# Minibinder design against Protein insensitive

The target was Protein insensitive from Eumeta variegata.

Target sequence: MVPIGTGTTLVPKEVYSKINWKSYTMATRKLLMAVFSRRTLATHSLTGKASPAFLSKPAKLCLDPEKVSDIVMTVTANSHVKGSLVRSAITTKCADENKMLKLQMQKKQRQRTLEASAADKDLQEGAAAEVTSE

Starting binder: QAFFRNRRFQRIARRYFRRFYRRFRRYLNGGDDDDDDDDEDDAEMEQLLDGLDQEEQDFLYTYFENWFDEYLDRYFRRQ

A model of the two together, with the target as the first chain:
């Protein structure tokens, strides 16, 4: 394990050694995946705050700020970009993971709907056959 | 505030939306997002963001976090 930033956040050595620092987006995405689960990234956000532009939308959960700060420090130091640009990449990665989760949930719901419709059709056909065979 | 009418905010938003839509379309076409370095030379976005103070940056990040989540909710609801 390799400490990053302040040293309280650890990443696997084999992940850290393969980071492409020439791409701040790839470096950020690799570190996020090493520190957070995909489910955490899909359900959390950088600020964890509601926006007044979206009055009915509840706030998301916030990524651990200490771990985020350690990732931002590490990428800015090695890729030579400003922290604001790294934070923009964090927002995009969280959106990507949320996209994948929502697609998976939609596929599950469509499959359940198809199975329920088939079961209802079988029950209706069975009931109809029962009546006519009497 | 009136950040969404600010010319700097609109230029940042255009880049966020372009990045998001490009990645989303690639994903729908079977692409893998995790090894993609499509934003590596976005020097203008860095300059635009650097011109914002921390409160302005936090407003911006919060706005786009919620915008992307709402967009995806609506998209998958329509499908």
């Amino acid at each position: 394990m390799v400490p990053i930033g302040t040293g309280t956040t650890l990443v696997p050595k084999e992940v850290y050694s393969k980071i492409n620092w020439k791409s701040y987006t790839m470096a950020t995405r690799k570190l996020l995946m090493a520190v957070f689960s995909r489910r955490t990234l899909a359900t959390h956000s950088l600020t964890g705050k509601a926006s007044p532009a979206f009055l009915s939308k509840p706030a998301k959960l916030c990524l651990d700020p200490e771990k985020v700060s350690d990732i931002v420090m590490t990428v800015t130091a090695n890729s030579h970009v400003k922290g604001s640009l790294v934070r923009s990449a964090i927002t995009t990665k969280c959106a990507d993971e949320n996209k994948m989760l929502k697609l998976q949930m939609q596929k599950k719901q469509r499959q359940r709907t198809l199975e329920a419709s088939a079961a209802d059709k079988d029950l209706q056909e069975g009931a109809a056959a029962e009546v006519t065979s009497e | 505030q009136a950040f969404f009418r600010n010319r700097r905010f609109q230029r940042i938003a255009r880049r966020y939306f372009r990045r998001f839509y490009r990645r989303f379309r690639r994903y729908l076409n079977g692409g893998d997002d995790d090894d993609d370095d499509d934003d590596e030379d976005d020097a203008e976005m860095e300059q635009l963001l650097d011109g914002l103070d921390q409160e302005e940056q936090d407003f911006l990040y919060t706005y786009f976090e919620n915008w992307f989540d709402e967009y995806l909710d609506r998209y998958f609801r329509r499908q």

None of these binders was made or assayed, so all structures and binding effects are predictions.

## Helix 3 and its flanking contacts

The first mutant was F68Y, in binder helix 3, where the phenylalanine lay against target T91 and A95. With F68Y, predicted affinity for the target fell. The tyrosine kept A95 but lost T91, and binder E65 gave up hydrogen bonds to target S45 and T47. A hydroxyl may be hard to accommodate on this small, fairly nonpolar patch.

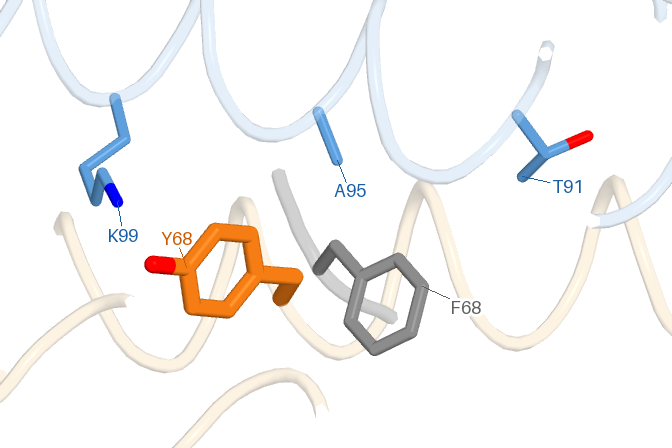
F68Y near target T91, A95 and K99, with the old side chain in gray, the new one in orange and target residues in blue. In every panel, a dashed line is a polar contact in that particular model; some don't hold up in repeat predictions, and the text doesn't count them.

F76Y added a hydroxyl farther along helix 3, to a ring that rested on target K102 and L103 while its backbone hydrogen-bonded to Q106. The variant's predicted grip on the target was far looser than before. No reliable complex could be modelled, perhaps because the site lacked room for a longer, polar-tipped side chain.

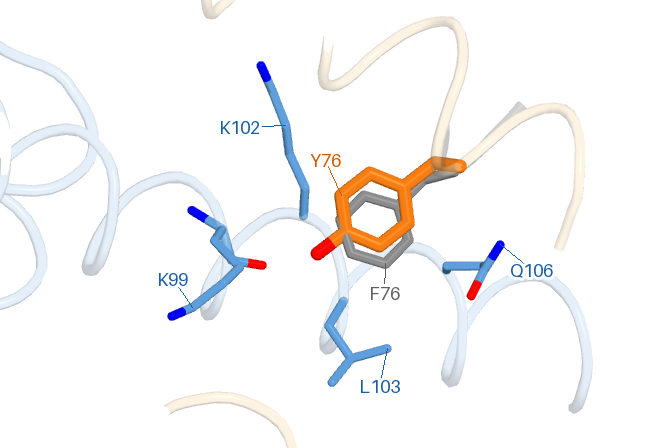
F76Y, overlaid on the parent pose, near target K102, L103 and Q106.

T62V replaced a helix 3 threonine that hydrogen-bonded to T47 and touched K49 and S51 in a target loop. The mutation compromised predicted affinity. Valine touched the same residues but could not form the hydrogen bond. Since the two side chains are similar in shape, the hydroxyl was probably what mattered.

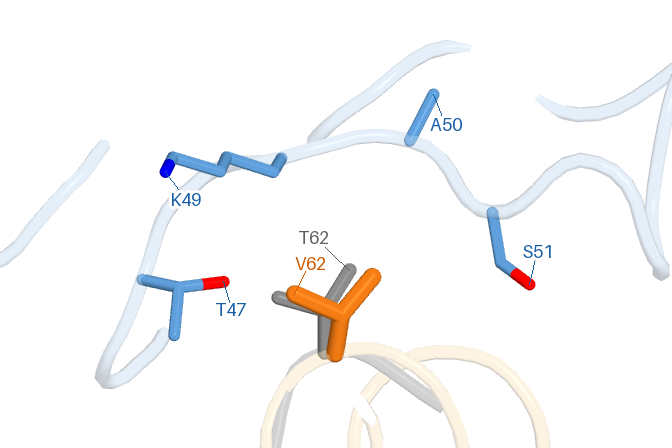
T62V beside target T47, K49 and S51.

The next mutant combined E46K, L72F and Q79E. In the binder, E46 of helix 2 touched target K82 and L85, L72 of helix 3 leaned on target K99, and the backbone of terminal Q79 bonded to target R110. With these mutations, predicted affinity fell sharply, and no dependable pose emerged. A lysine facing K82 or extra bulk at position 72 could have been responsible, but the effects could not be separated.

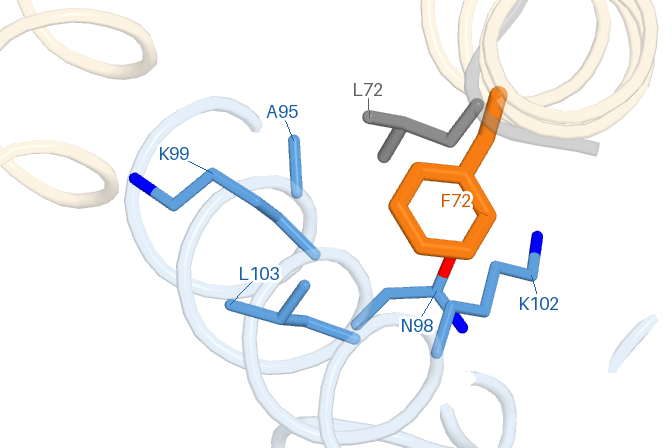
L72F, overlaid on the parent pose, near target K99, K102 and L103.

F76L returned to the ring lying on target K102 and L103. The variant's modelled grip was tighter than before, and it became the parent sequence. Leucine touched K102 and Q106 and kept the backbone bond to Q106, while binder L72 also reached K102. Together with the tyrosine result, this suggested that a compact, nonpolar side chain fitted best here.

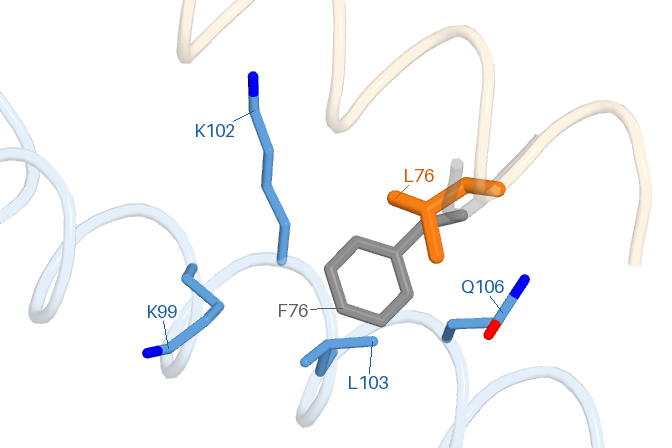
F76L among target K99, K102, L103 and Q106.

## Charged contacts across the three helices

F24L, D69L and E70M came together. Binder F24, in helix 1, touched target K99. In helix 3, D69 formed salt bridges with target K57 and K102, and E70 paired with K57 while touching F54. The mutations severely compromised predicted affinity, leaving no credible pose. Stripping neighboring acids from a lysine-rich surface was a plausible cause, although F24L may have contributed.

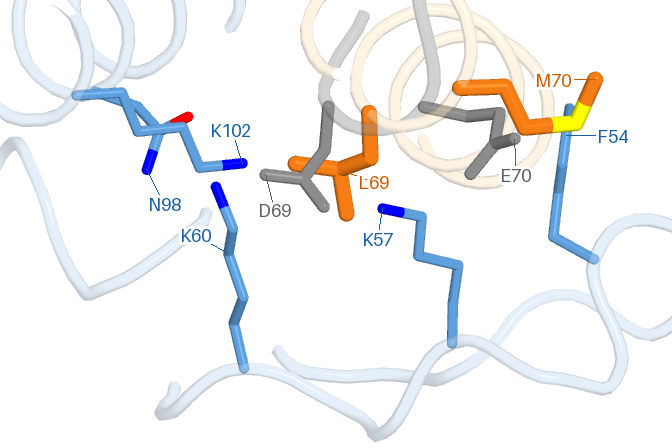
D69L and E70M, overlaid on the parent pose, near target F54, K57, K60 and K102.

Y16H, D50E and E70N changed one residue in each helix. Binder Y16 lay against and hydrogen-bonded to target S88, while D50 and E70 formed salt bridges with target K82 and K57, respectively. With these mutations, predicted affinity dropped steeply. Histidine kept the bond to S88 with less packing, and the longer glutamate bonded to target S84. Both salt bridges disappeared, which may explain much of the loss.

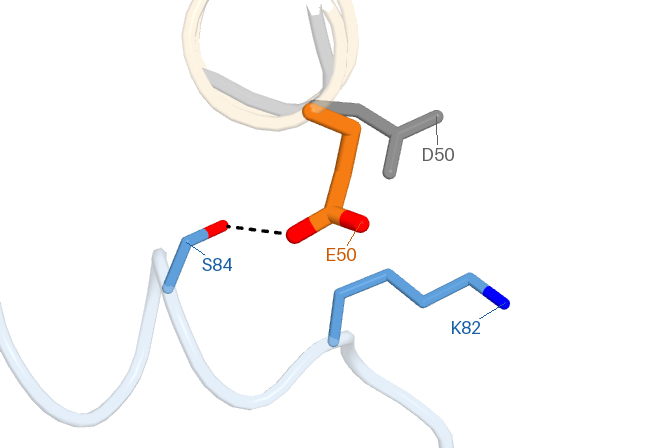
D50E beside target K82 and S84.

R23Q, F24L and L28K all fell in helix 1. Binder R23 paired with target D96, touched T92 and sat near the like-charged R29; F24 touched target K99, and L28 grazed L103. The variant's predicted grip was much looser than before. Glutamine hydrogen-bonded to R29 but lost the D96 salt bridge, leucine still touched K99, and lysine found no lasting partner. Relieving the repulsion apparently did not make up for the other changes.

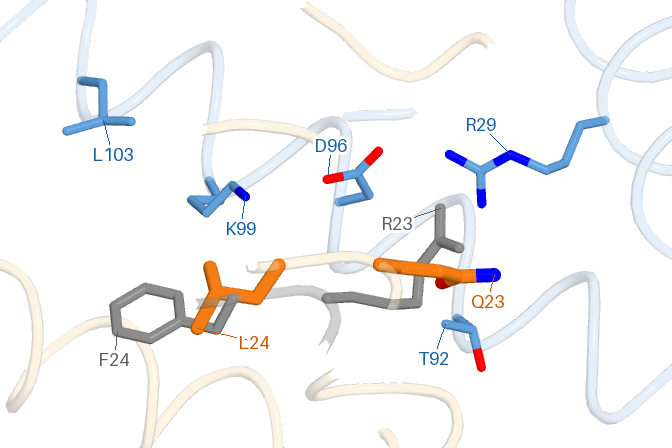
R23Q and F24L near target R29, T92, D96 and K99.

D42E, E65A and W67H followed. Binder D42, in helix 2, hydrogen-bonded to target Y24. In helix 3, E65 bonded to the target's S45–T47 loop and W67 lay on target F54. The mutations greatly compromised predicted affinity, and the complex could not be modelled with confidence. Shrinking the aromatic surface against F54 was one possible cause among the three.

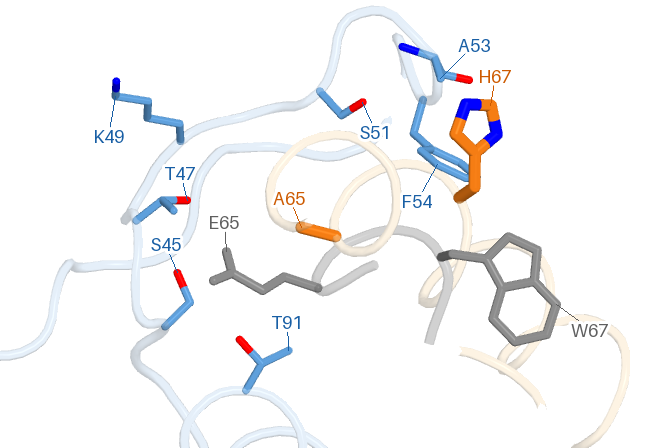
E65A and W67H, overlaid on the parent pose, near target S45, T47 and F54.

The next mutant carried R19I, F24E and E70W. Binder R19, in helix 1, hydrogen-bonded to target S88 and T92, F24 touched K99, and E70 paired with K57. With these mutations, predicted affinity fell a long way. The binder shifted, isoleucine made no stable contact, and the new glutamate sat near target D96, also negative. Tryptophan touched F54 and K57 without the salt bridge. Lost polar bonds and added repulsion probably both played a part.

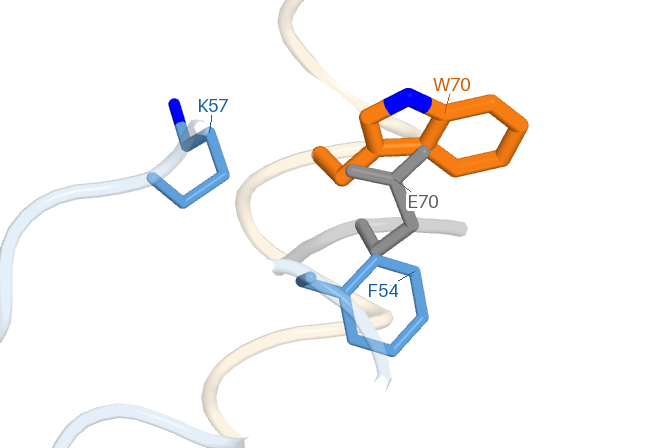
E70W against target F54 and K57.

## Helix 2 and the acidic loop

L28H, D50I and Q57Y were combined. Binder L28 brushed target L103, D50 paired with target K82, and Q57 of helix 3 just reached target S84. The variant's predicted grip was far looser than before, with no trustworthy pose. Isoleucine could not replace the charge pairing with K82, and tyrosine may have crowded the surface around S84, but neither was tested alone.

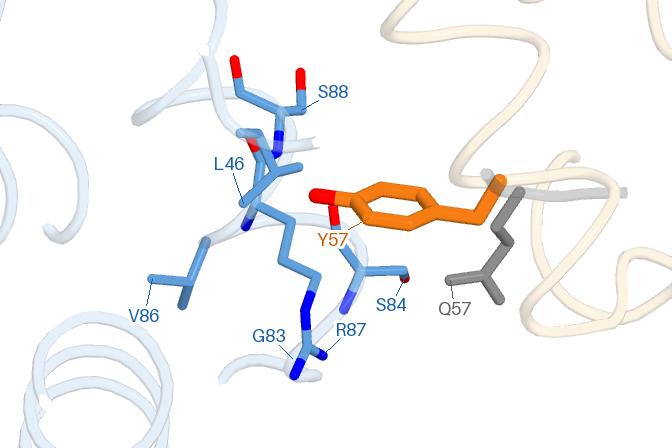
Q57Y, overlaid on the parent pose, near target S84, R87 and S88.

In the mutant with L28R, E46K and L49H, the original L28 grazed target L103. In helix 2, E46 bonded to the backbone of target K82 and touched L85, while L49 touched S84. The mutations heavily compromised predicted affinity. Arginine had no consistent partner, lysine kept only L85, and histidine touched S84 and L85. Added positive charge likely suited this basic target poorly, consistent with the earlier mutant containing E46K.

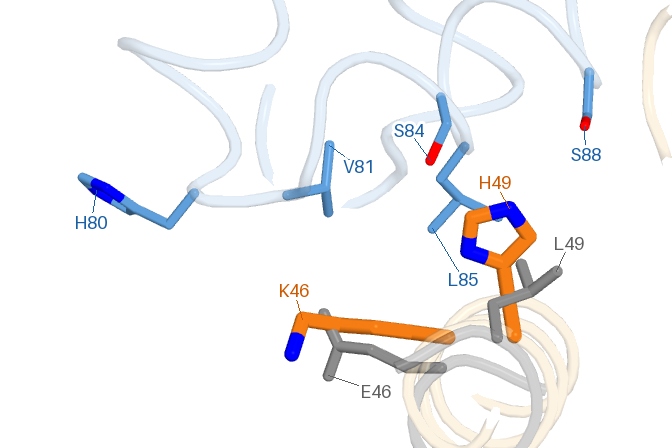
E46K and L49H near target S84 and L85, with the parent binder overlaid on the new pose.

D35P and D37M altered the binder's acidic loop, alongside Y63L in helix 3. D35 skimmed target M26, D37 hydrogen-bonded to target T25, and Y63 rested on target A53 and F54. With these mutations, predicted affinity fell markedly. Proline touched target D96, methionine made no lasting contact, and leucine only grazed S51 and F54. Binder D34 also lost a salt bridge to target R29. A reshaped loop and poorer coverage of F54 were both plausible causes.

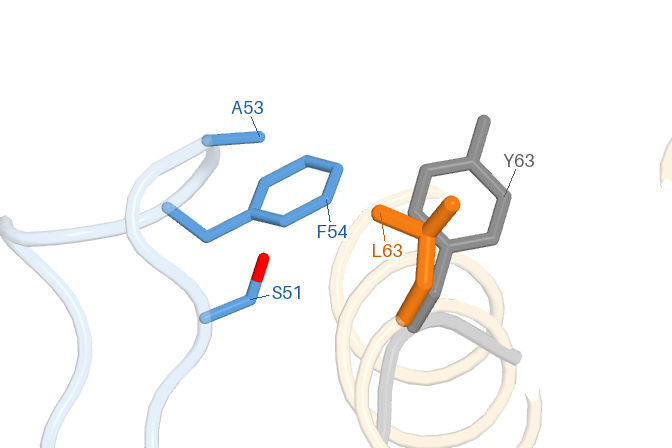
Y63L near target S51, A53 and F54.

## Helices 1 and 3 and the adjoining loop

R23Y, F24W and Y61D came next. Binder R23 paired with target D96 and F24 touched K99. Y61, in helix 3, lay against target L46 and R87 and bonded to the backbone of S84. The variant's modelled grip was much looser than before. In a shifted pose, the new tyrosine touched D96 without a salt bridge, tryptophan moved to L103, and aspartate only brushed T91 and K99. Losing the Y61 ring may have removed an anchor.

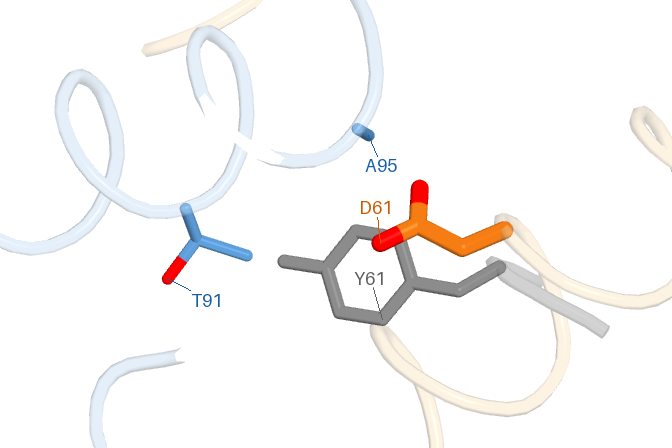
Y61D near target T91 and A95, with the parent binder overlaid on the new pose.

D35N, F64L and L72T changed a loop residue and two helix 3 residues. Binder D35 skimmed target M26, F64 had no regular target contact, and L72 touched target K99 and K102. The mutations boosted predicted affinity, and this mutant became the parent sequence. Asparagine grazed T25 and M26, leucine grazed T91, and threonine kept both lysines. In helix 1, F20 and L28 settled against target A95 and L103, respectively. Smaller side chains on helix 3 may have allowed closer seating, though no single mutation could be credited.

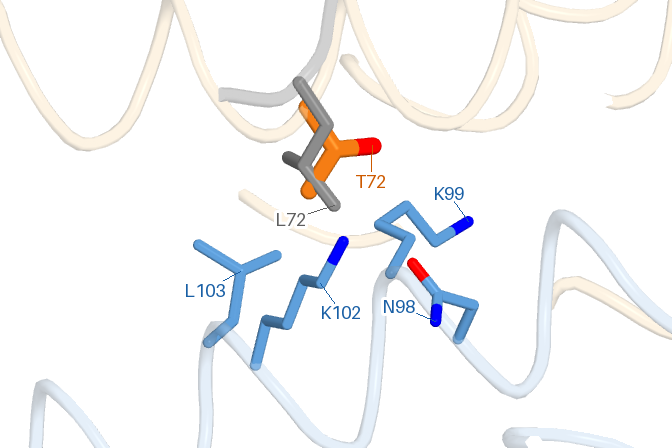
L72T near target K99, K102 and L103.

E65A was then tried alone, removing a glutamate that hydrogen-bonded to target S45 and T47. With E65A, predicted affinity stayed about where it was, and the parent sequence was kept. Alanine only brushed S45 and T91, while binder N66 gained a bond to the backbone of target K49. The glutamate's bonds thus seemed dispensable here, hinting that D42E or W67H had driven the earlier loss.

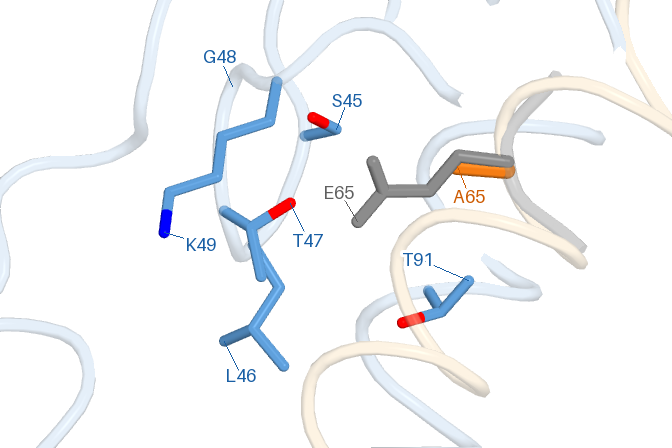
E65A near target S45, T47, K49 and T91.

D34E lengthened a loop residue that touched target M26 and formed salt bridges with R29 and K93. The variant's predicted grip was about as tight as before, and the mutation was not carried forward. Glutamate kept K93, lost R29 and approached the like-charged E97 of the target. These contacts did not explain the even result, though a flexible loop might absorb such changes.

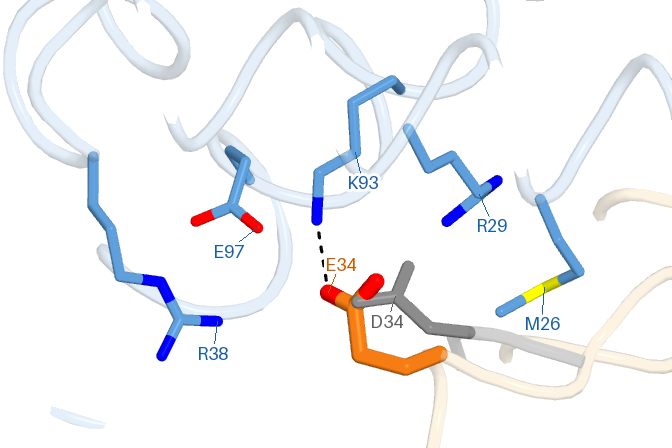
D34E among target M26, R29, K93 and E97.

F24I, E65W and D73T were combined. Binder F24 touched target K99, E65 bonded to S45 and T47, and D73 of helix 3 formed salt bridges with target K57 and K102. The mutations badly compromised predicted affinity, and no convincing pose was found. Since alanine was tolerated at position 65, tryptophan's bulk was a likelier problem than the missing glutamate. The changes at 24 and 73 could equally have been responsible.

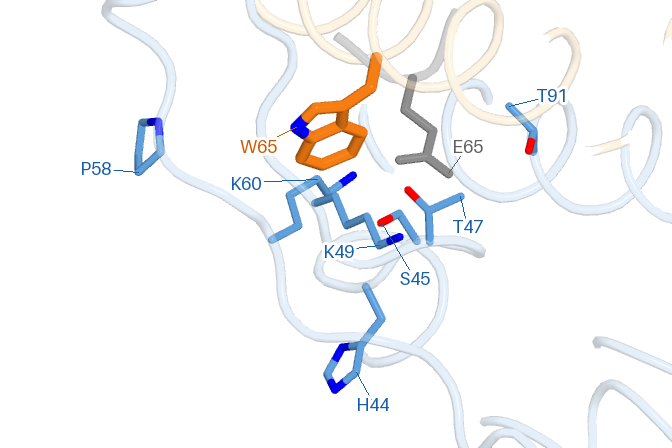
E65W, overlaid on the parent pose, near target S45, T47, K49 and K60.

## The overall interface

The best design carried D35N, F64L, L72T and F76L. It had a confidently modelled interface and was predicted to bind better than the starting binder.

Final binder: QAFFRNRRFQRIARRYFRRFYRRFRRYLNGGDDDNDDDDEDDAEMEQLLDGLDQEEQDFLYTYLENWFDEYTDRYLRRQ

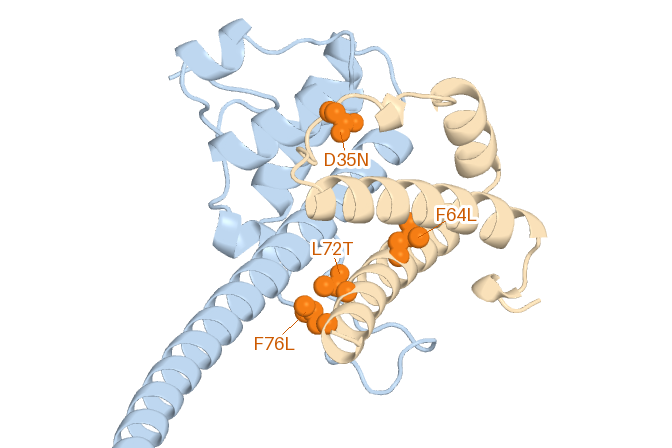
The final complex, with the target in pale blue, the binder in pale orange and side chains that differ from the start as orange spheres.

The predictions favored binder helix 3 as the main contact surface, with the clearest evidence coming from single mutations. Position 62 preferred a hydroxyl for target T47, position 68 preferred phenylalanine to tyrosine against target A95, and position 76 did best with leucine beside target K102, L103 and Q106. Position 65 tolerated alanine and position 34 glutamate.

Evidence from combined mutations was less certain. It favored keeping binder Y61 against target L46 and R87, Y63 and W67 against target F54, and F24 against target K99, with smaller side chains at 64 and 72. It also supported acids at binder 46 and 50 near target K82 and at 69, 70 and 73 facing target K57, K60 and K102, along with binder R23 opposite target D96. The predictions argued against removing these charge pairs, placing positive charge near target K82, or putting tyrosine at binder 68 or 76.